# Antibody Fv design against plant ribosomal protein P1

The target was 60S acidic ribosomal protein P1 from Viridiplantae.

Target sequence (residues cited without a prefix): MSSSEVACTLAALILHDDGIPITSEKIATVVKAAGIKVEAYWPALFAKLLEKRSVDDLILSVGSGKPLPLSLCYIPL

Starting Fv (heavy chain H:, light chain L:, each numbered sequentially): VH: EVQLQQSGAELARPGASVKLSCKASGYTSTYSSMQWVKQRPGQGLEWIGAIDPDNGNTRYIQNFKGKATLTADKSSSTAYMQLSSLASEDSAVYYCARLDIDESGNVYLYWGQGTSVTVSS VL: DIVMTQSPASLSMAIGEKVTIRCITSTDAILGFNWYQQKPGEPPKLLISEDHKLEPGVPSRFSSSGYGTDFVFTIENMLSEDVADYYCLQLLYSRLTFGGGTKLEIK

Predicted complex (target, then binder):
Amino acid sequence: MSSSEVACTLAALILHDDGIPITSEKIATVVKAAGIKVEAYWPALFAKLLEKRSVDDLILSVGSGKPLPLSLCYIPL
Amino acid sequence: EVQLQQSGAELARPGASVKLSCKASGYTSTYSSMQWVKQRPGQGLEWIGAIDPDNGNTRYIQNFKGKATLTADKSSSTAYMQLSSLASEDSAVYYCARLDIDESGNVYLYWGQGTSVTVSS
Amino acid sequence: DIVMTQSPASLSMAIGEKVTIRCITSTDAILGFNWYQQKPGEPPKLLISEDHKLEPGVPSRFSSSGYGTDFVFTIENMLSEDVADYYCLQLLYSRLTFGGGTKLEIK
Repeated sequence: MSSSEVACTLAALILHDDGIPITSEKIATVVKAAGIKVEAYWPALFAKLLEKRSVDDLILSVGSGKPLPLSLCYIPL
Repeated sequence: EVQLQQSGAELARPGASVKLSCKASGYTSTYSSMQWVKQRPGQGLEWIGAIDPDNGNTRYIQNFKGKATLTADKSSSTAYMQLSSLASEDSAVYYCARLDIDESGNVYLYWGQGTSVTVSS
Repeated sequence: DIVMTQSPASLSMAIGEKVTIRCITSTDAILGFNWYQQKPGEPPKLLISEDHKLEPGVPSRFSSSGYGTDFVFTIENMLSEDVADYYCLQLLYSRLTFGGGTKLEIK
């Protein structure tokens, strides 16, 4: 799993735990605050994924020891 | 609007090489890459690989490793595919297709008109 | 590797009949499943993008459904202008995977 995927996953979990609506801008803000640089399309791709897969599904995968659910349609080269 | 102009038809002998080009015009997106697709006469679409013209990263399907070589010239907005060691099975129409990802994460695919390659002995 | 199975390979239909084409993918990917139409001598044309969205200008007689690994494309009330080849496409990871195609002909 790429560092960009891990960063956006953790950002989404932080936002969810705080009750903050998850958007591309919020994900980007949390990732930046963690000192991780990701290209602008990464938070947008992840926000689109979370429109189709709930954060609860993401949480279950992280806590289960399974690989994180990666249902992204296309990953940049 | 994104437009792709592909180079003209190629006629080649077995064992030769050809280099196809695909020039993009129109606005740029946050992310773009050039895809290449093969279609033999009366057959389906077959993905060859892709190149990111900004960083030169490539990906190929296994069947085309060693057959196809993708390059790009960012300054001319032109992508290239070289086909080596041509054989009759390489006779096909080859499409370029530009894949863009916008700031909202939407994915778009824009197709060129296709280039016919004919390999004859 | 992703395996896409599209059926049927060819289909002959009368005007007004319902067309059904199915694609089954080996990889569950909810985003990036598209349907294309291709007429002779032309590049593929996108009809239905992710989440079963009809592209602008595509008639409402076209639709798709499905989720996960099993997807269905439908043309209600076939017209002669619908004669073409049809492909599903999955965009996942850094690759494109096409179905084998369906040649649709008028009876």

All structures and binding outcomes here were predicted by computation, and none was measured.

## Mutant 1

Evaluated H:I51R, H:G105S and L:L31R on the starting Fv, the first template. Verdict: a predicted loss. The changes put arginines into CDR-H2 and CDR-L1 and a hydroxyl into CDR-H3. Neither Fv could be placed reliably on the target, so contacts offered no explanation. The template was kept.

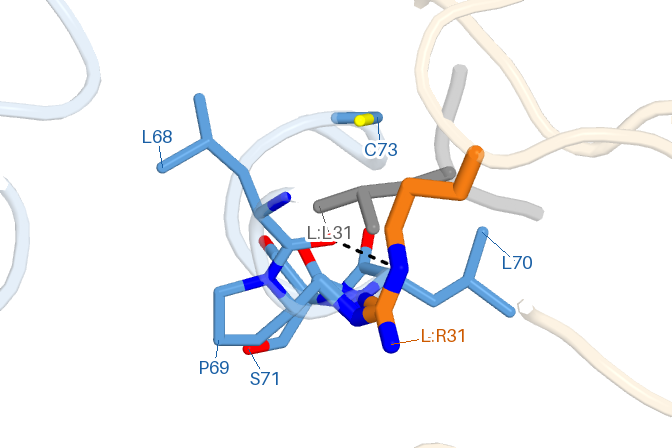
L:L31R near target P69, L70 and C73, with the old binder laid onto the new pose, the old side chain gray, the new one orange and the target blue. Dashes in these pictures mark polar contacts in a single prediction; the discussion ignores those that don't recur across predictions.

## Mutant 2

Modeled here were L:G32P, L:L91A and L:Y93N, which appeared to leave binding about the same. Proline restricted the CDR-L1 backbone, and two CDR-L3 side chains became smaller. The binding mode remained unresolved, and the changes were not kept.

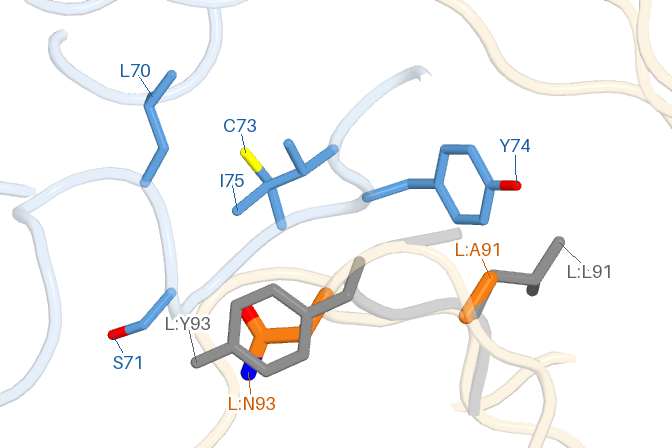
L:Y93N and L:L91A with target C73, Y74 and I75.

## Mutant 3

If H:V107F were made, binding would probably be improved. The valine-bearing template had no dependable placement, whereas the phenylalanine in CDR-H3 settled against L45 and Y74. The larger ring plausibly gave the loop a hydrophobic anchor between an aliphatic and an aromatic side chain. This mutant became the template.

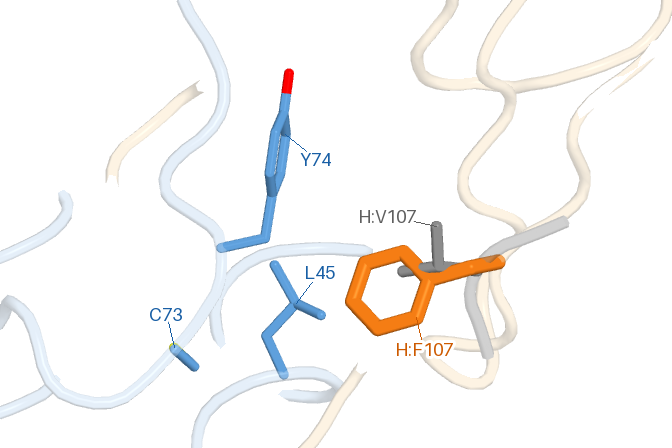
H:V107F with target L45, C73 and Y74.

## Mutant 4

Evaluated H:T30N, H:S33G and H:R59F. Verdict: a large predicted loss. In the template, H:T30 had grazed Y41 and H:S33 had grazed Y74 and L77, both from CDR-H1, while H:R59 in CDR-H2 had just reached L77. The mutant had no reliable placement. Such slight contacts did not account for the drop, though glycine may have loosened CDR-H1. The template stayed.

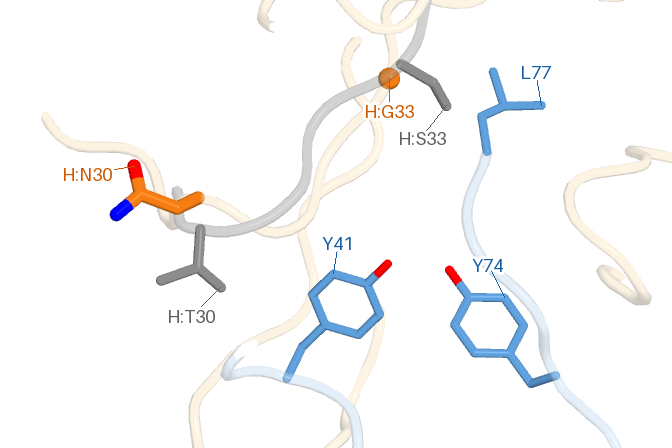
H:S33G and H:T30N with target Y41, Y74 and L77.

## Mutant 5

The next model carried L:L31I, L:L92E and L:S94F, which appeared to impair binding severely. L:L31 had rested against K48, L49 and K52. In CDR-L3, L:L92 had covered L72 and C73, and L:S94 had hydrogen-bonded to the I75 backbone. No trustworthy complex remained. A carboxylate on that nonpolar patch was a likely liability, but was not tested alone. The changes were dropped.

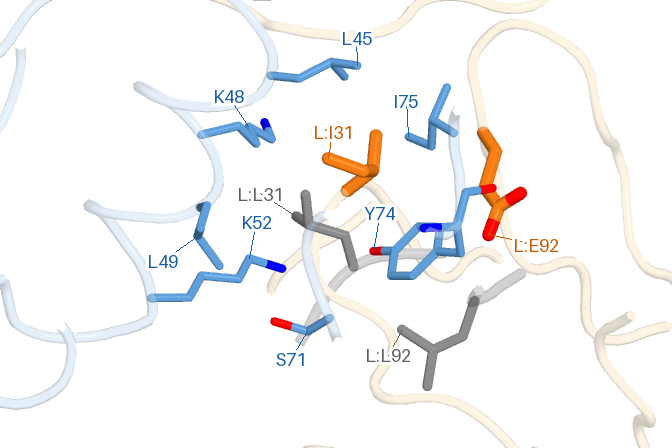
L:L31I and L:L92E with target K48, L49, K52, Y74 and I75.

## Mutant 6

With H:G105A, L:L92I and L:S94G, binding would probably be improved. H:G105 had offered only a backbone hydrogen bond to K48. Alanine kept it and added contact with A44, L45 and K48, suggesting that a methyl group fitted well against this helix. L:I92 retained C73 but not L72, and L:G94 gave up the I75 hydrogen bond, only brushing I75 and L77.

Elsewhere, H:Y31 gained contact with E39 and a hydrogen bond to the A40 backbone. H:N57 replaced H:Y31 and H:N55 in bonding to the L77 backbone. Credit could not be divided among the three changes, and all entered the template.

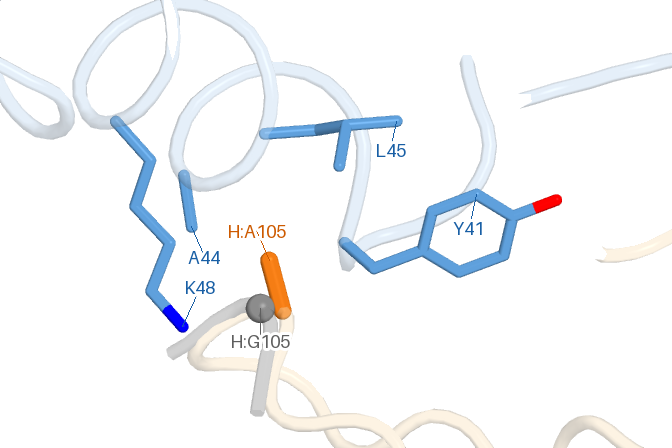
H:G105A with target Y41, A44, L45 and K48.

## Mutant 7

Evaluated H:S104D, H:A105T and L:G94R. Verdict: a large predicted loss. H:S104 had lain at the edge of A44 and K48, and L:G94 at the edge of I75 and L77, while H:A105 had sat directly against the helix. The mutant could not be positioned with confidence. Branched threonine may have crowded the alanine site, although either new charge could have contributed. The template was unchanged.

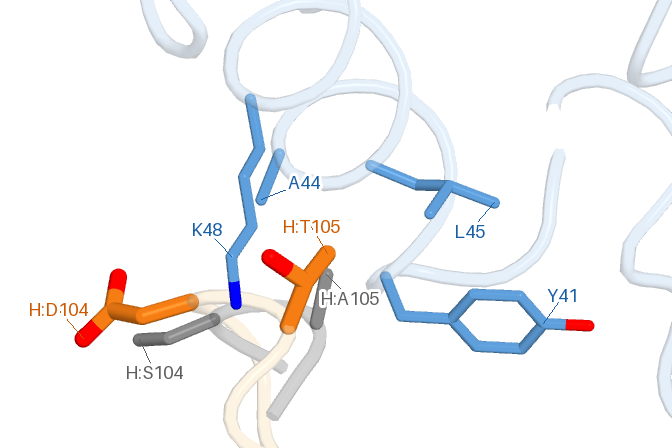
H:A105T and H:S104D with target A44, L45 and K48.

## Mutant 8

Modeled together were H:N57D, H:R59K and L:D28M, which appeared to weaken binding greatly. H:D57 lost the asparagine's hydrogen bond to the L77 backbone and kept only a glancing contact. H:K59 leaned on L77, where arginine had skimmed I75, P76 and L77, and H:D52 lost its contact with L77. In CDR-L1, methionine gave up the salt bridge to R53 and merely brushed R53 and L70. Losing polar anchors on both chains probably outweighed the lysine's contact. None of the changes was kept.

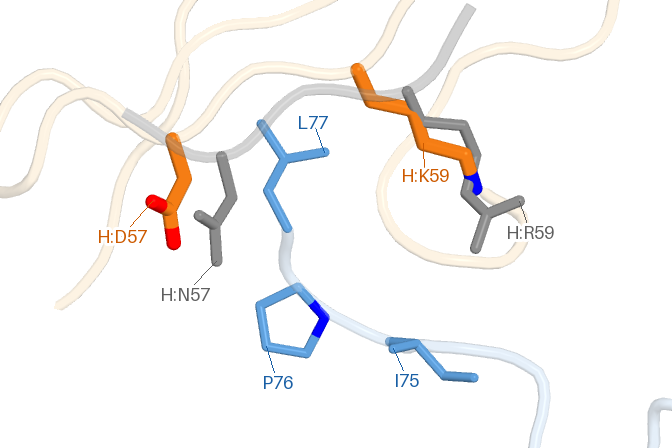
H:R59K and H:N57D with target I75, P76 and L77.

## Mutant 9

If H:Y31S, H:D102Y and L:L31A were made, binding would probably be badly compromised. H:Y31 had covered E39, A40 and Y41 and bonded to the A40 backbone, and L:L31 had lain against K48, K52 and C73. H:D102 in CDR-H3 had only grazed Y41. The mutant found no dependable placement, perhaps because two contacting side chains shrank at once while a marginal one grew bulky. The template stood.

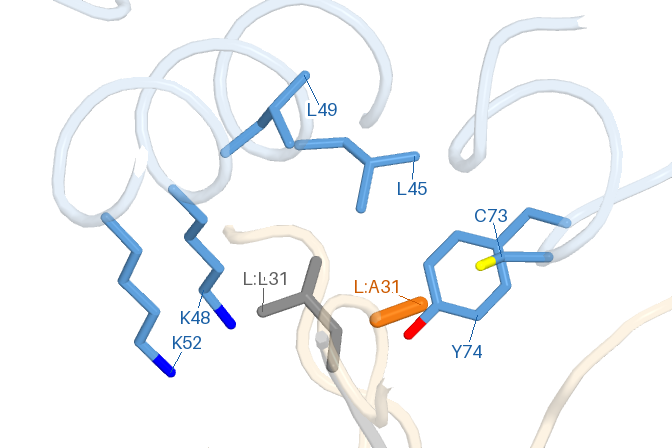
L:L31A with target K48, L49, K52 and C73.

## Mutant 10

Evaluated the reversion H:F107V. Verdict: a predicted loss. Phenylalanine had contacted L45, whereas valine met Y74 instead. H:Y31 also shifted, exchanging its E39 contact and A40 hydrogen bond for a bond to the L77 backbone. As in mutant 3, this single change suggested that reaching L45 took the larger side chain. H:F107 was retained.

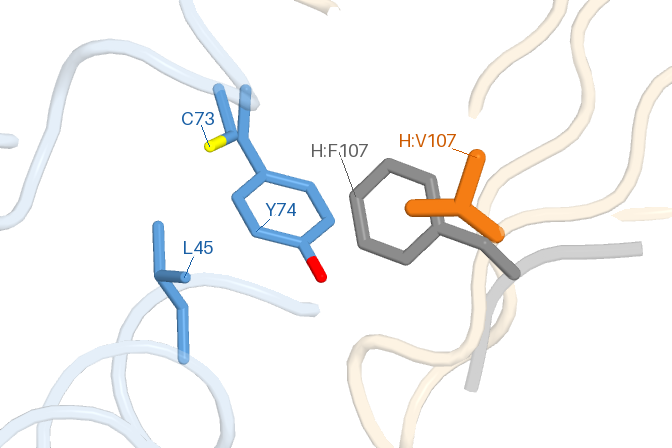
H:F107V with target L45, C73 and Y74.

## Mutant 11

This model combined H:A105G, L:I30L and L:L31F, and binding appeared impaired. Glycine kept the backbone bond to K48 but lost the methyl's contacts with A44, L45 and K48. L:L30 held L49, K52 and R53 but lost P69, while L:F31 added L49 to the leucine's contacts.

H:Y31 moved from E39 and A40 to Y74 and the L77 backbone, H:R59 gained a bond to the I75 backbone, and H:N57 lost its bond to L77. The result was consistent with a useful methyl at H:105, without isolating it. The template was kept.

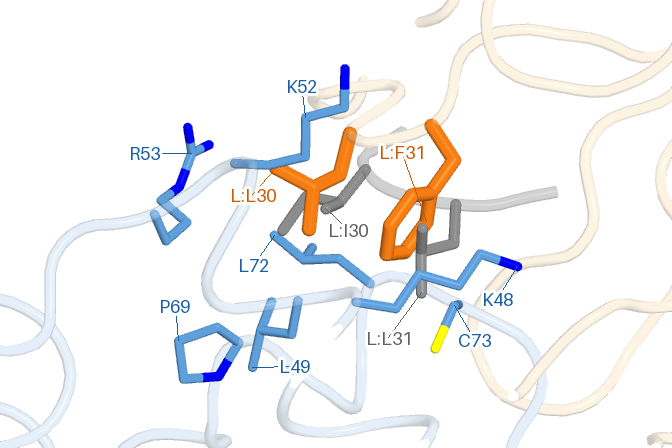
L:I30L and L:L31F with target K48, L49, K52, R53, P69 and C73.

## Mutant 12

With H:N57S, H:R59E and L:D51S, binding would probably be compromised. H:S57 preserved both the contact and the backbone hydrogen bond with L77, and H:E59 just touched that residue. In CDR-L2, L:S51 lost the salt bridge to K52 and had no lasting target contact. H:Y31 also let go of E39 and the A40 backbone, and H:A105 lost its side-chain contact with K48. The missing charge pair was one likely cause. These changes were discarded.

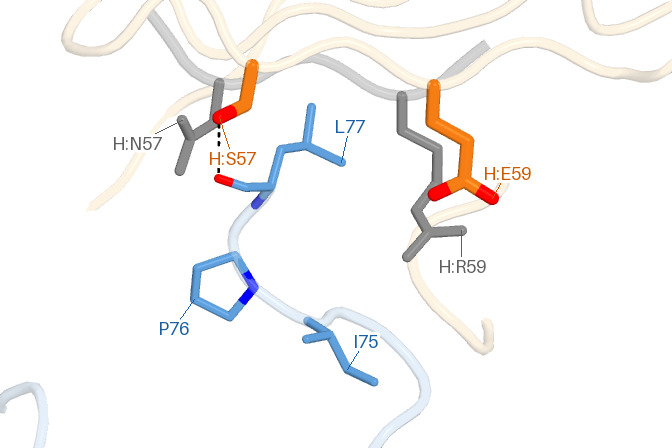
H:N57S and H:R59E with target I75, P76 and L77.

## Mutant 13

Evaluated H:Y31K, H:D102T and H:N106D. Verdict: a predicted gain. In CDR-H3, H:D106 turned the asparagine's hydrogen bond with K48 into a salt bridge. H:K31 kept contact with Y41 but gave up E39 and A40, and H:T102 grazed Y41 as aspartate had. The new charge pair was the most evident explanation, though it was not isolated, and the tyrosine's wider contacts proved dispensable in this combination. The mutant became the template.

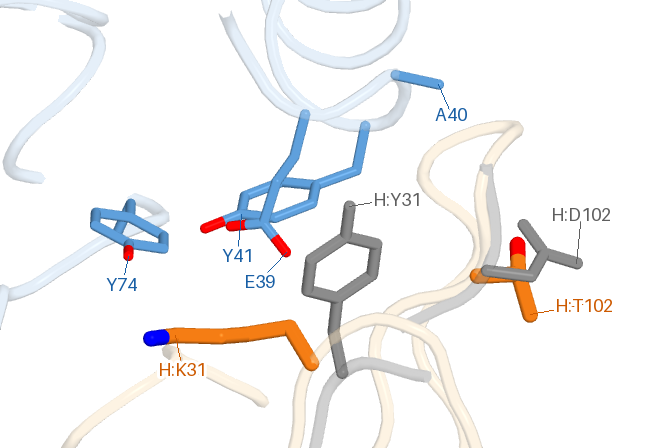
H:Y31K and H:D102T with target E39, A40 and Y41.

## Mutant 14

Modeled alone was H:S104T, which appeared to leave binding essentially unaffected. Serine and threonine both only skimmed A44 and K48, so the extra methyl seemed to find little to engage at this edge of CDR-H3. Serine was kept.

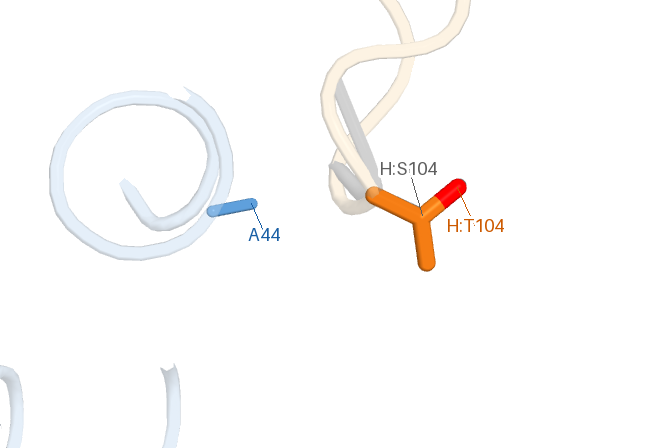
H:S104T with target A44.

## Mutant 15

If H:S33R, H:D52S and H:T102F were made, binding would probably be severely compromised. H:D52 in CDR-H2 had rested against L77, while H:S33 and H:T102 had made faint contact with L77 and Y41, respectively. The mutant's placement was unreliable. Two bulky replacements may have crowded the interface, but their effect could not be separated from removal of the aspartate. The template stayed.

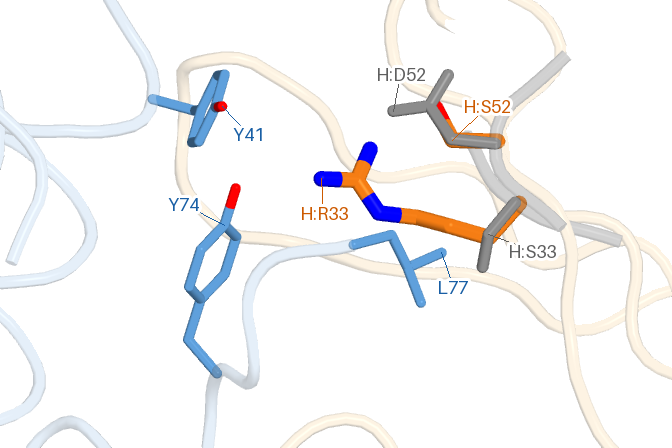
H:S33R and H:D52S with target Y41, Y74 and L77, the mutant laid onto the earlier design's pose.

## Mutant 16

Evaluated H:E103K, H:A105Q and L:Y93E. Verdict: a large predicted loss. H:E103 had contacted A40, H:A105 had fitted against A44, L45 and K48, and L:Y93 had lain on Y74 and L77. No credible complex emerged. Glutamine may have been too long for the alanine site, and glutamate was probably a poor substitute for a ring on a hydrophobic surface. The charge reversal at H:103 added another possible cause. All three were dropped.

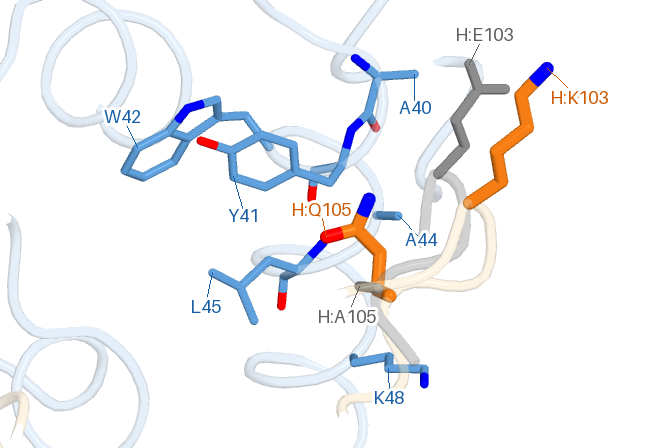
H:A105Q and H:E103K with target A40, A44, L45 and K48, the mutant laid onto the earlier design's pose.

## Mutant 17

The changes modeled here were H:T30R, H:S33A and H:A105L, and they appeared to impair binding heavily. H:T30 and H:S33 had been marginal contacts for Y41 and L77, whereas H:A105 had been close against the helix. The mutant could not be placed reliably. Nonpolar leucine had now fared like threonine and glutamine at H:105, pointing to a size limit, although each came with other changes. The template was retained.

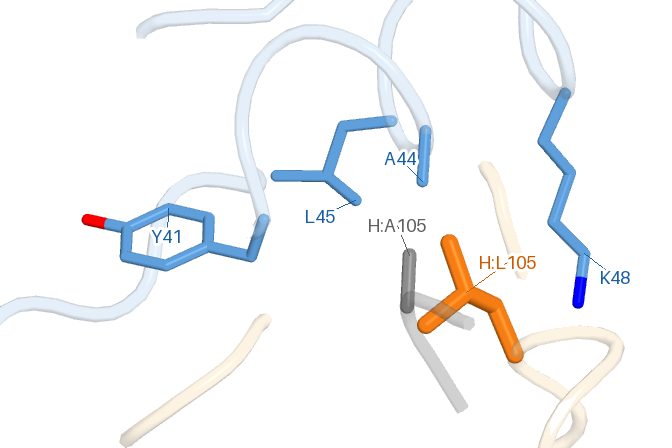
H:A105L with target Y41, A44, L45 and K48.

## Mutant 18

With H:D52S alone, binding would probably be greatly compromised. Serine still contacted L77, so the local contact did not explain the result. Farther away, H:R59 lost its contact with I75, H:A105 its side-chain contact with K48, and L:E50 its salt bridge to K52. The aspartate may have held CDR-H2 in a shape that seated the whole Fv. This change might also have sufficed for the loss in mutant 15. H:D52 was kept.

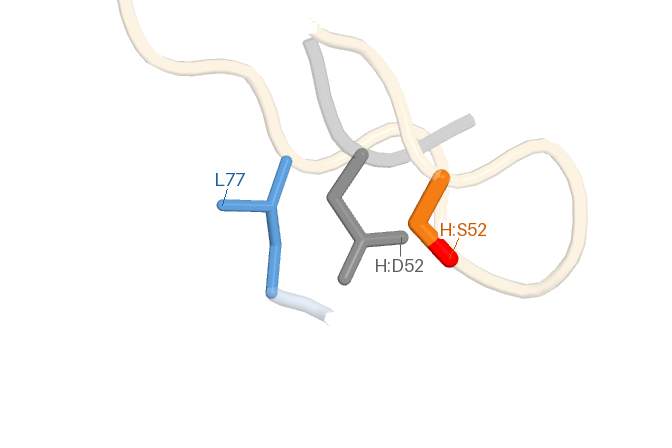
H:D52S with target L77.

## Final design

Mutant 13 was the best design overall, carrying H:Y31K, H:D102T, H:G105A, H:N106D, H:V107F, L:L92I and L:S94G. Its predicted binding was far better than that of the starting Fv, and its interface was modeled with moderate confidence.

Final sequence: VH: EVQLQQSGAELARPGASVKLSCKASGYTSTKSSMQWVKQRPGQGLEWIGAIDPDNGNTRYIQNFKGKATLTADKSSSTAYMQLSSLASEDSAVYYCARLDITESADFYLYWGQGTSVTVSS VL: DIVMTQSPASLSMAIGEKVTIRCITSTDAILGFNWYQQKPGEPPKLLISEDHKLEPGVPSRFSSSGYGTDFVFTIENMLSEDVADYYCLQLIYGRLTFGGGTKLEIK

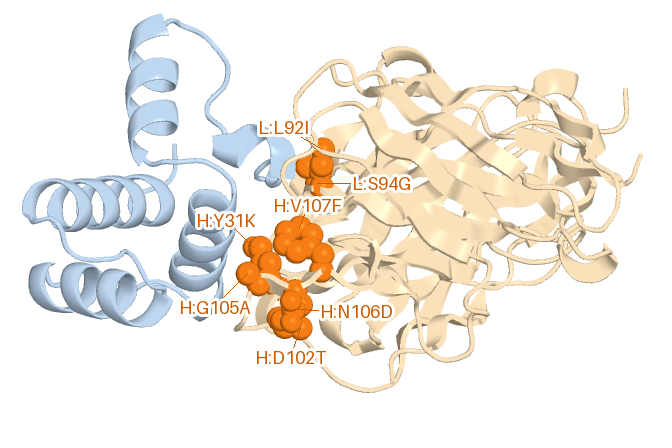
The final complex, with the target pale blue, the binder pale orange and side chains that differ from the start as orange spheres.

## What the predictions favored

On the helical face around A44, L45 and K48, the predictions favored a large aromatic at H:107 to reach L45, and alanine at H:105, whose backbone bonded to K48. H:K31, H:I101 and H:E103 covered the neighboring A40 and Y41.

The basic residues K48, K52 and R53 were best met with acids: H:D106 for K48, L:E50 and L:D51 for K52, and L:D28 for R53, which also hydrogen-bonded to framework L:Y67. Aliphatic L:I30 and L:L31 lay along this same stretch.

The segment from L72 to L77 took hydrophobic side chains at L:I92 and L:Y93, with backbone hydrogen bonds from L:Q90 to L72 and from H:N57 to L77. H:A50 and H:D52 also cradled L77, and H:R59 contacted I75.

Single changes argued most clearly against valine at H:107 and serine at H:52. Combined changes suggested also avoiding anything larger than alanine at H:105, acids at L:92 or L:93, bulky aromatics at H:102, and removal of the acids that paired with K52 and R53.